# A nanobody against an actinomycete GrpB family protein

The starting design is a 122-residue nanobody that meets its target, a GrpB family protein from Actinomycetes, with all three CDR loops and part of its framework. All structures and outcomes here are computed predictions, not laboratory measurements.

Target sequence: MTPFHPDYPAELTRRHVDGDDVGRSAFVRDDWPPTTPIEIVEPDPAWPARFEQLRVRLDGALGAVARRIEHVGSTSVPGLPAKPILDIDVLVQDTSAEETYVPALERIGATLVIREPWWNGHRMLITPGGGANVHVFPTDAPEPLRHVLFRDWLRTHPADRELYARAKRDLAVSTAERPVDYNLAKNEVIDDIYTRVFAVEPARHPAWPDGPLVLRAPQG

Starting nanobody: DVQLVESGGGLVQPGGSLRLSCAASGFTIRYASMGWFRQAPGKEREFIGAIKQLGDSTWYAYSEKGRFTISRDNSKNTLYLQMNSLRPEDTAVYYCAADLDVIPPYIVMDYWGQGTLVTVSS

A model of the two together, with the target as the first chain:
């Protein structure tokens, strides 16, 4: 595995999800998560416009409380197959102050379904009809930065985008040209992509104000 | 191909215990969020709980009362559901499911097993 560039903090490059909440539930409703299959579909060119519509509504509802609103996940990468559910990261100063954002999101029809403060301070709401997951993180959490780094990499690196798309389509790879089982490669693809992302000098990525110090730009 | 095969179902008396297994092939379960669901006769399918990718963090349905425990053995590529203090209302077909689209990693399942029947009866 290629070494990570040394300037990345370990909390950003971490590849595992930790928890000590055995016997506790992150779910706050009995009607989530979905109980029927949701299939991966081919890329929908309308996903960016649907995100922009929702971004405007989120910004209107939250105002300055929303420090950042990002389209993330596979629907945020043009050309990439995905479940037809947008993933949106909304960054707020303090997710424990739910009164500052939850009622506002509920007024535009979102429903709180996940509260897991032990993992990146995370909460999640769903939009009416289930078309989007709205993830709420504190501004200093590493996870939304990992989401944006992965997204931006796939947007600008067609070979890795196609590698990830192939893994998502569950396609068999010909043994004549690619003898490795593509399902095994699918599980390793995410690790490989992050290894390439974190091998790059941090300054090569877009600035991330309020987040891990390594990616903060000088104030303009 | 991704496959999930549940086993370990059967007839058990009220108050008994049963461990279900879900053998996964075509992917490594360590890199997936995995979950258990069930469907009782005439009812909608319901969520029981899940285990997050890469770790041991588990989530259980809001109404779950601590009788069920989800675990996995990455070396056997197998997910488990330990069910204790079983009741007649736990009679259902139990399904294993996987979410391989793990960035971000939230439990909207891609792949489902065919299910294993658990009958809790005197």
């Amino acid at each position: 595995m290629t070494p990570f560039h040394p300037d990345y903090p370990a909390e950003l490059t971490r590849r595992h999800v930790d928890g000590d909440d055995v016997g506790r539930s992150a779910f706050v409703r009995d009607d989530w998560p979905p109980t029927t299959p949701i299939e991966i579909v081919e890329p929908d060119p309308a996903w960016p416009a649907r995100f922009e519509q929702l971004r405007v509504r989120l910004d209107g509802a939250l105002g300055a409380v929303a420090r950042r609103i990002e389209h993330v996940g596979s629907t945020s990468v043009p050309g990439l197959p995905a479940k037809p559910i947008l993933d949106i990261d909304v960054l707020v100063q303090d997710t424990s102050a739910e009164e500052t954002y939850v009622p506002a999101l509920e007024r535009i029809g979102a429903t709180l379904v996940i509260r897991e403060p032990w993992w990146n301070g995370h909460r999640m709401l769903i939009t009416p009809g289930g078309g989007a997951n709205v993830h709420v993180f504190p501004t200093d959490a590493p996870e939304p930065l990992r989401h944006v780094l992965f997204r931006d990499w796939l947007r600008t690196h067609p070979a890795d985008r196609e590698l990830y798309a192939r893994a998502k389509r569950d396609l068999a790879v010909s043994t004549a040209e690619r003898p490795v089982d593509y399902n095994l490669a699918k599980n390793e693809v995410i690790d490989d992509i992050y290894t390439r992302v974190f091998a790059v000098e941090p300054a090569r990525h877009p600035a991330w104000p309020d987040g891990p110090l390594v990616l903060r730009a000088p104030q303009g | 191909d991704v496959q999930l095969v549940e086993s370990g179902g059967g007839l058990v008396q009220p108050g008994g215990s049963l461990r279900l297994s879900c053998a996964a092939s075509g992917f490594t379960i360590r890199y997936a969020s995995m979950g258990w669901f069930r469907q009782a006769p005439g009812k909608e399918r319901e969520f029981i709980g899940a285990i997050k990718q890469l770790g041991d963090s588990t989530w259980y349905a809001y109404s779950e009362k601590g009788r069920f425990t989800i675990s996995r053995d990455n070396s056997k590529n197998t997910l488990y559901l330990q069910m204790n203090s079983l009741r007649p209302e736990d009679t259902a077909v139990y399904y294993c499911a996987a979410d391989l689209d793990v960035i971000p990693p939230y439990i909207v399942m891609d792949y489902w097993g065919q299910g294993t029947l658990v009958t809790v009866s005197s």

Numbering is sequential along each chain. In CDR3, Asp99 and Asp110 form salt bridges with target Lys83, amid hydrophobic contacts from neighbouring residues. CDR2 faces target Asp21 and Glu116, CDR1 meets the helix bearing target Asn187, and the framework lies along the target loop from Ser25 to Pro37. Each mutant is built on the running best and compared with it.

## Lys52Ser

Lys52Ser in CDR2 is predicted to diminish binding greatly. The lysine forms a salt bridge with target Glu116, which a short, neutral serine cannot replace, and the mutant has no reliable pose. The charge pair probably helps anchor CDR2, and Lys52 stays.

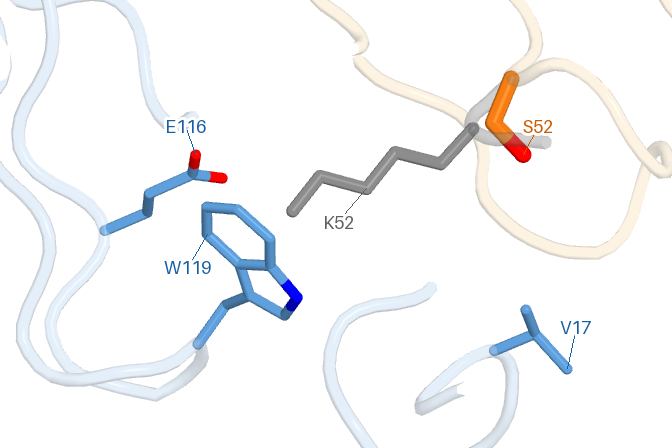
Lys52Ser, with the old side chain gray, the new one orange, and target Val17, Glu116 and Trp119 blue. In every panel, a dashed line is a polar contact in that particular model; the text goes by what most predictions agree on, which may be fewer bonds.

## Pro105Lys

With Pro105Lys in CDR3, the modelled interface deteriorates. Proline only grazes target Glu143, whereas lysine makes a salt bridge with target Asp87. Although contacts also appear at target Arg15 and Asp18, framework Tyr62 and Ser63 lose their hold on target Phe27 and Asp30, respectively. Accommodating lysine may cost more than its charge pair returns, and the edit is dropped.

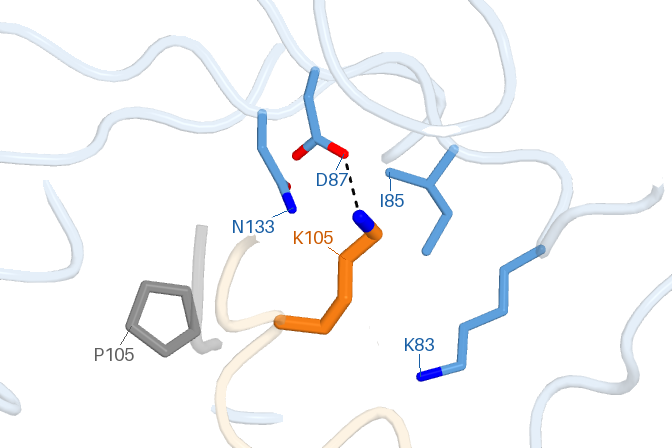
Pro105Lys near target Lys83, Ile85 and Asp87, with the old binder laid onto the new pose.

## Ser57His + Asp99Gln

The calculation disfavors Ser57His + Asp99Gln. Ser57 in CDR2 hydrogen-bonds to target Asp21, and Asp99 in CDR3 pairs with target Lys83. The mutant cannot be placed with confidence, so added bulk, lost charge or both could be responsible. Neither edit is kept.

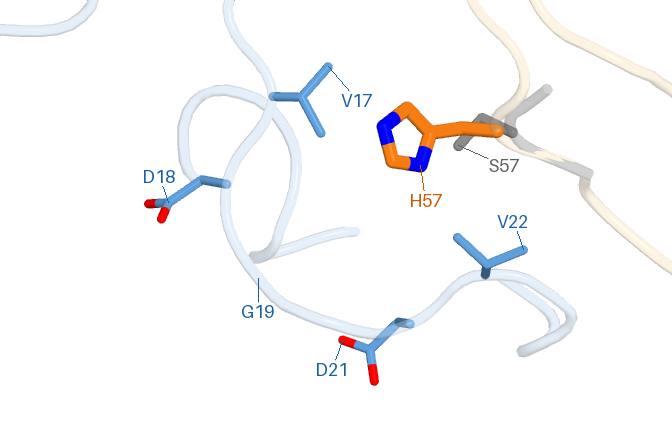
Ser57His beside target Asp18, Gly19 and Asp21.

## Tyr31Pro

Tyr31Pro makes the nanobody less likely to bind, by the model. This CDR1 tyrosine rests against target Asn187 and Asp191 and hydrogen-bonds to the latter. Proline removes the aromatic ring and hydroxyl and constrains the backbone, which may explain why no dependable pose emerges. Tyrosine is retained.

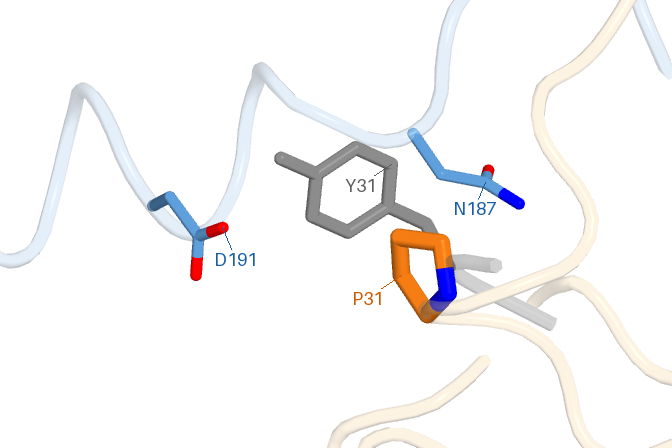
Tyr31Pro beside target Asn187 and Asp191.

## Ser57Gly + Met109Phe

The Ser57Gly + Met109Phe mutant is predicted to bind more weakly. Glycine lacks the hydroxyl that bonds to target Asp21, while phenylalanine puts a rigid ring where the CDR3 methionine brushes target Pro37, Ile38 and Lys83. The resulting pose is uncertain, and the two effects cannot be separated. The start remains the running best.

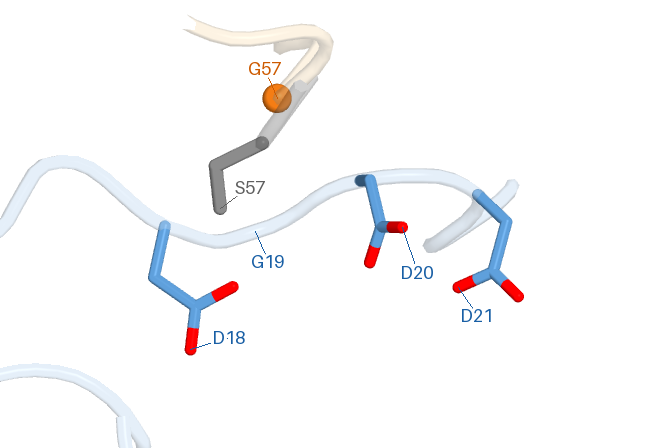
Ser57Gly alongside target Asp18, Gly19, Asp20 and Asp21.

## Pro104Ile + Val108Tyr

The modelled interface improves with Pro104Ile + Val108Tyr, both in CDR3. Ile104 keeps the proline's contacts with target Asp87 and His147 and extends to Val72 and Gly73. Tyr108 preserves the valine's packing against target Pro34, Ile38, Lys83 and Ile85, adding contact with Trp32 and a hydrogen bond to Asn133.

The larger side chains plausibly fill spare room, with tyrosine suiting a mostly nonpolar site that offers a polar partner. Neither can be credited alone, and both enter the running best.

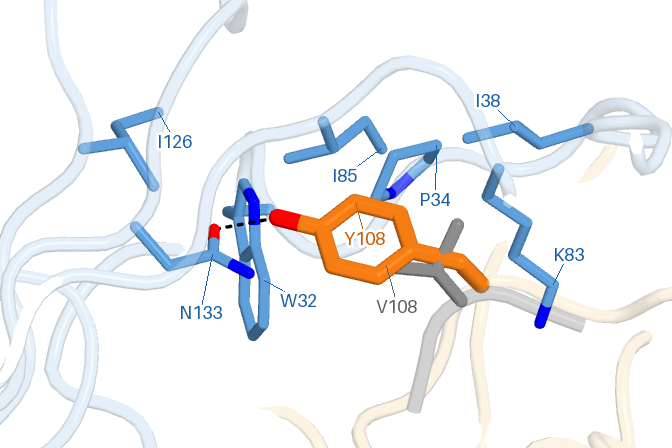
Val108Tyr among target Trp32, Pro34, Ile38, Lys83, Ile85 and Asn133.

## Arg30Ser + Leu100Lys

Arg30Ser + Leu100Lys leaves predicted binding about the same. Position 30 in CDR1 makes no persistent target contact with either side chain. In CDR3, Leu100 leans on target Leu171, while lysine only skims target Lys186 and Asn187. These positions seem to contribute little here, and the edits are not carried forward.

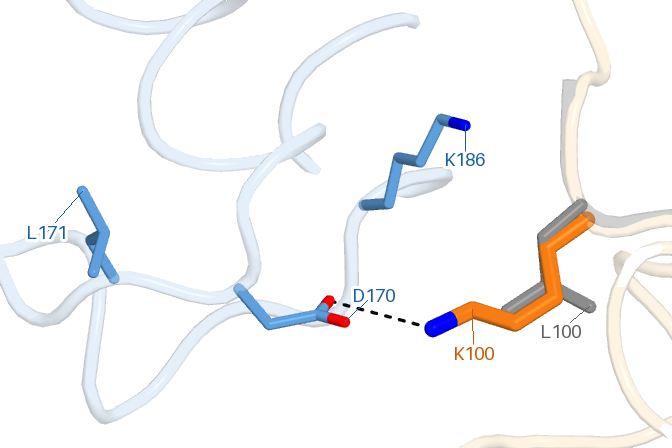
Leu100Lys near target Asp170, Leu171 and Lys186.

## Asp110Glu

Asp110Glu in CDR3 is predicted to boost binding greatly. Aspartate forms a salt bridge with target Lys83, whereas glutamate, one methylene longer, packs against that lysine. Elsewhere, binder Asp101 gains a hydrogen bond to target Tyr164 and a salt bridge with Lys168, and binder Ile104 reaches target His135. Binder Val102 and Ile103 give up some packing.

The extra length may let CDR3 settle differently while keeping its charge, though the local contact alone does not explain so large an effect. This mutant becomes the running best.

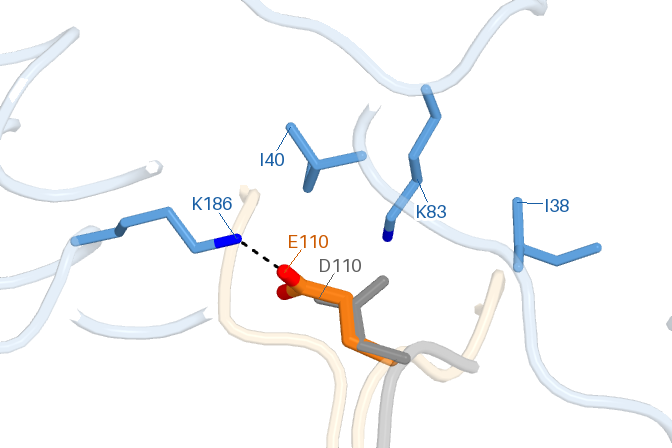
Asp110Glu among target Ile38, Ile40, Lys83 and Lys186.

## Ser57Ile + Val102Ile

Ser57Ile + Val102Ile is disfavored by the calculation. Ile57 lies against target Asp18 but cannot make the serine's hydrogen bond to Asp21. Position 102 in CDR3 has only glancing contacts before and after. Binder Glu110 gains a salt bridge with target Lys83, but a nonpolar group facing the acidic loop may outweigh it. The pair is set aside.

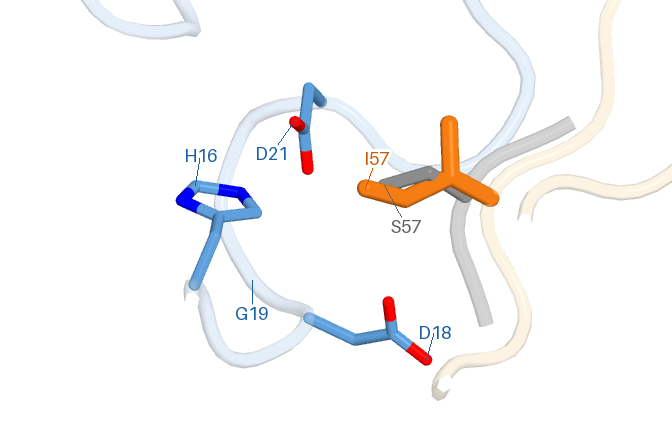
Ser57Ile beside target His16, Asp18 and Asp21.

## Pro105His + Ile107Phe

With Pro105His + Ile107Phe, the nanobody is predicted to bind more tightly. His105 trades the proline's contact with target Trp119 for a hydrogen bond to target Asp87. Phe107 sits against target Phe27 and Pro33, as isoleucine does. Outside CDR3, binder Trp59 exchanges a hydrogen bond to target Glu116 for packing, and the backbone of binder Tyr62 bonds to target Asp30.

Histidine may suit Asp87 better than lysine does, but the partner edit and changed background leave that uncertain. Both edits join the running best.

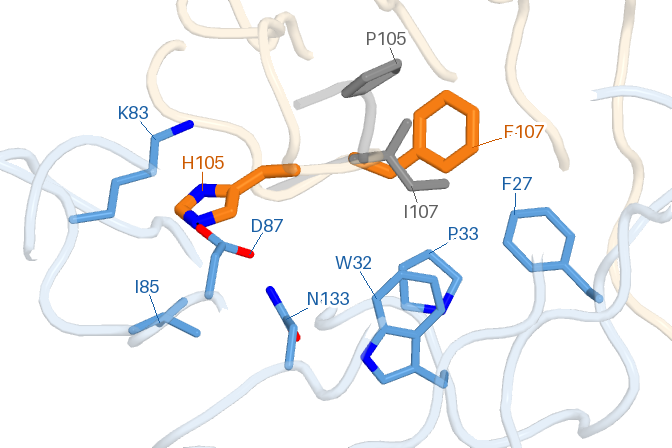
Pro105His and Ile107Phe with target Phe27, Pro33 and Asp87.

## Leu54Phe + Phe107Leu

The calculation is essentially indifferent to Leu54Phe + Phe107Leu. Position 54 in CDR2 still touches target Arg15, and position 107 still meets target Phe27 and Pro33. Both sites appear to accept aliphatic or aromatic groups, unless opposing effects cancel. The running best is unchanged.

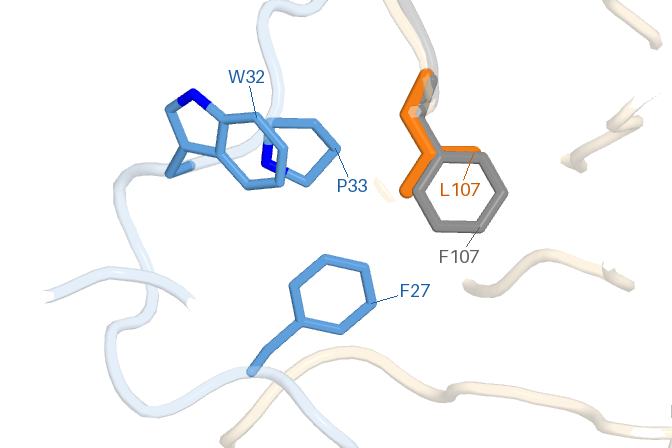
Phe107Leu beside target Phe27, Trp32 and Pro33.

## Ser57Asn + Glu110Asp

Ser57Asn + Glu110Asp is predicted to diminish binding. In the running best, Ser57 hydrogen-bonds to target Asp21 and, through its backbone, to Asp18; asparagine makes only faint contact with that loop. Glu110 now both packs against and forms a salt bridge with target Lys83, and aspartate does the same. Undoing the earlier favorable edit may nevertheless share the blame with the loosened CDR2. Serine and glutamate stay.

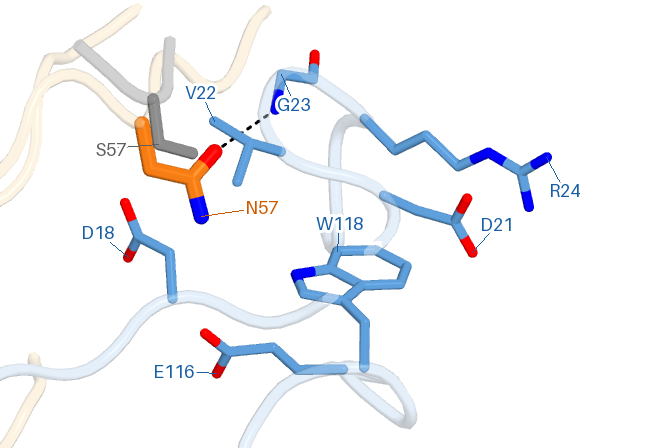
Ser57Asn near target Asp18, Asp21, Arg24 and Trp118.

## Glu110Trp

The modelled interface deteriorates with Glu110Trp. The indole finds nonpolar contacts on target Ile38, Ile40 and Ala172, but the salt bridge with Lys83 disappears, as do hydrogen bonds from binder Thr28, Tyr62 and Tyr111. New contacts at target Leu171 apparently fail to compensate, and Glu110 is kept.

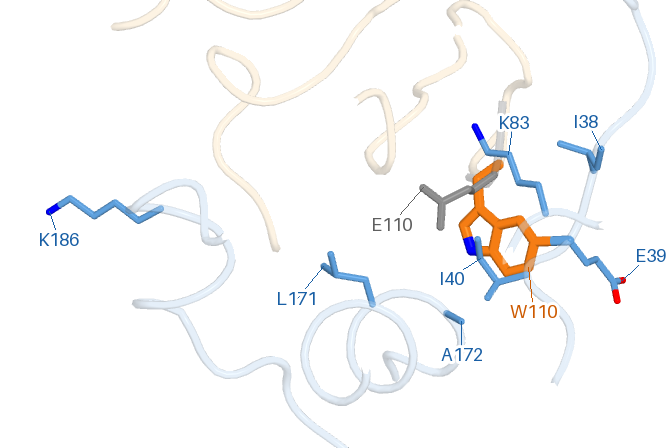
Glu110Trp among target Ile38, Ile40, Lys83 and Ala172.

## Leu100His + Tyr108Val

By the model, the Leu100His + Tyr108Val mutant is less likely to bind. His100 replaces the leucine's packing against target Lys186 and Asn187 with hydrogen bonds to Asp170 and, through its backbone, Lys186. Val108 keeps most of the tyrosine's neighbours but loses target Asn133. That loss is a plausible cause, although the histidine may also contribute. Neither edit is adopted.

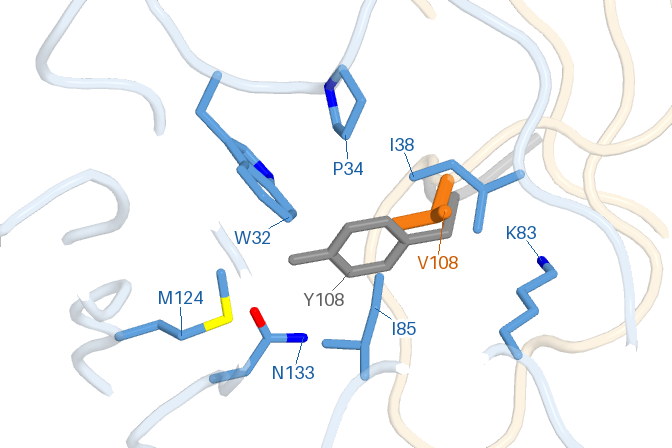
Tyr108Val among target Trp32, Ile38, Ile85 and Asn133.

## The resulting design

The overall best carries Pro104Ile + Pro105His + Ile107Phe + Val108Tyr + Asp110Glu. The calculation favors it strongly over the start and models its interface with confidence.

Final nanobody: DVQLVESGGGLVQPGGSLRLSCAASGFTIRYASMGWFRQAPGKEREFIGAIKQLGDSTWYAYSEKGRFTISRDNSKNTLYLQMNSLRPEDTAVYYCAADLDVIIHYFYMEYWGQGTLVTVSS

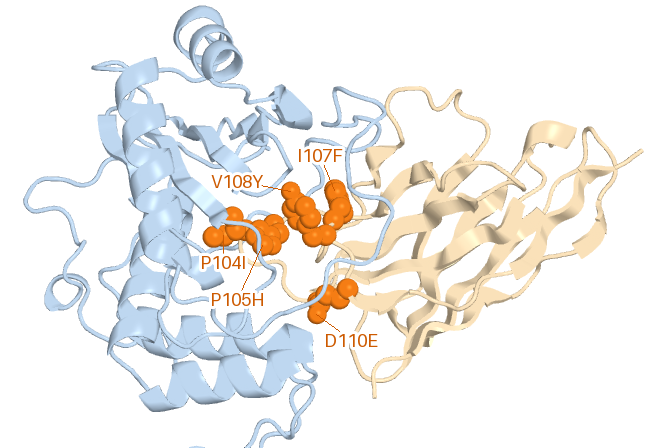
The final complex, with the target pale blue, the binder pale orange and the side chains that differ from the start as orange spheres.

## What this target wants from a binder

The predictions favor a CDR3 that combines close packing with well-placed polar groups. Around target Lys83 sit binder Asp99 and Glu110, with glutamate preferred at 110 over both aspartate and tryptophan. Paired edits support a branched hydrophobe at 104, histidine at 105 facing target Asp87, and tyrosine at 108 reaching target Asn133. At 107, either phenylalanine or leucine appears to serve against target Phe27 and Pro33.

Outside CDR3, the predictions favor keeping Lys52 opposite target Glu116 and Tyr31 against the helix at target Asn187, while the unedited framework lines the target's Ser25 to Pro37 loop. Small, polar Ser57 seems suited to target Asp18 and Asp21: every mutant replacing it is disfavored, though each carries a second edit.

The changes to avoid are removing the charge at 52, placing proline at 31, and gaining a local contact at the expense of the wider interface, as lysine at 105 and tryptophan at 110 appear to do.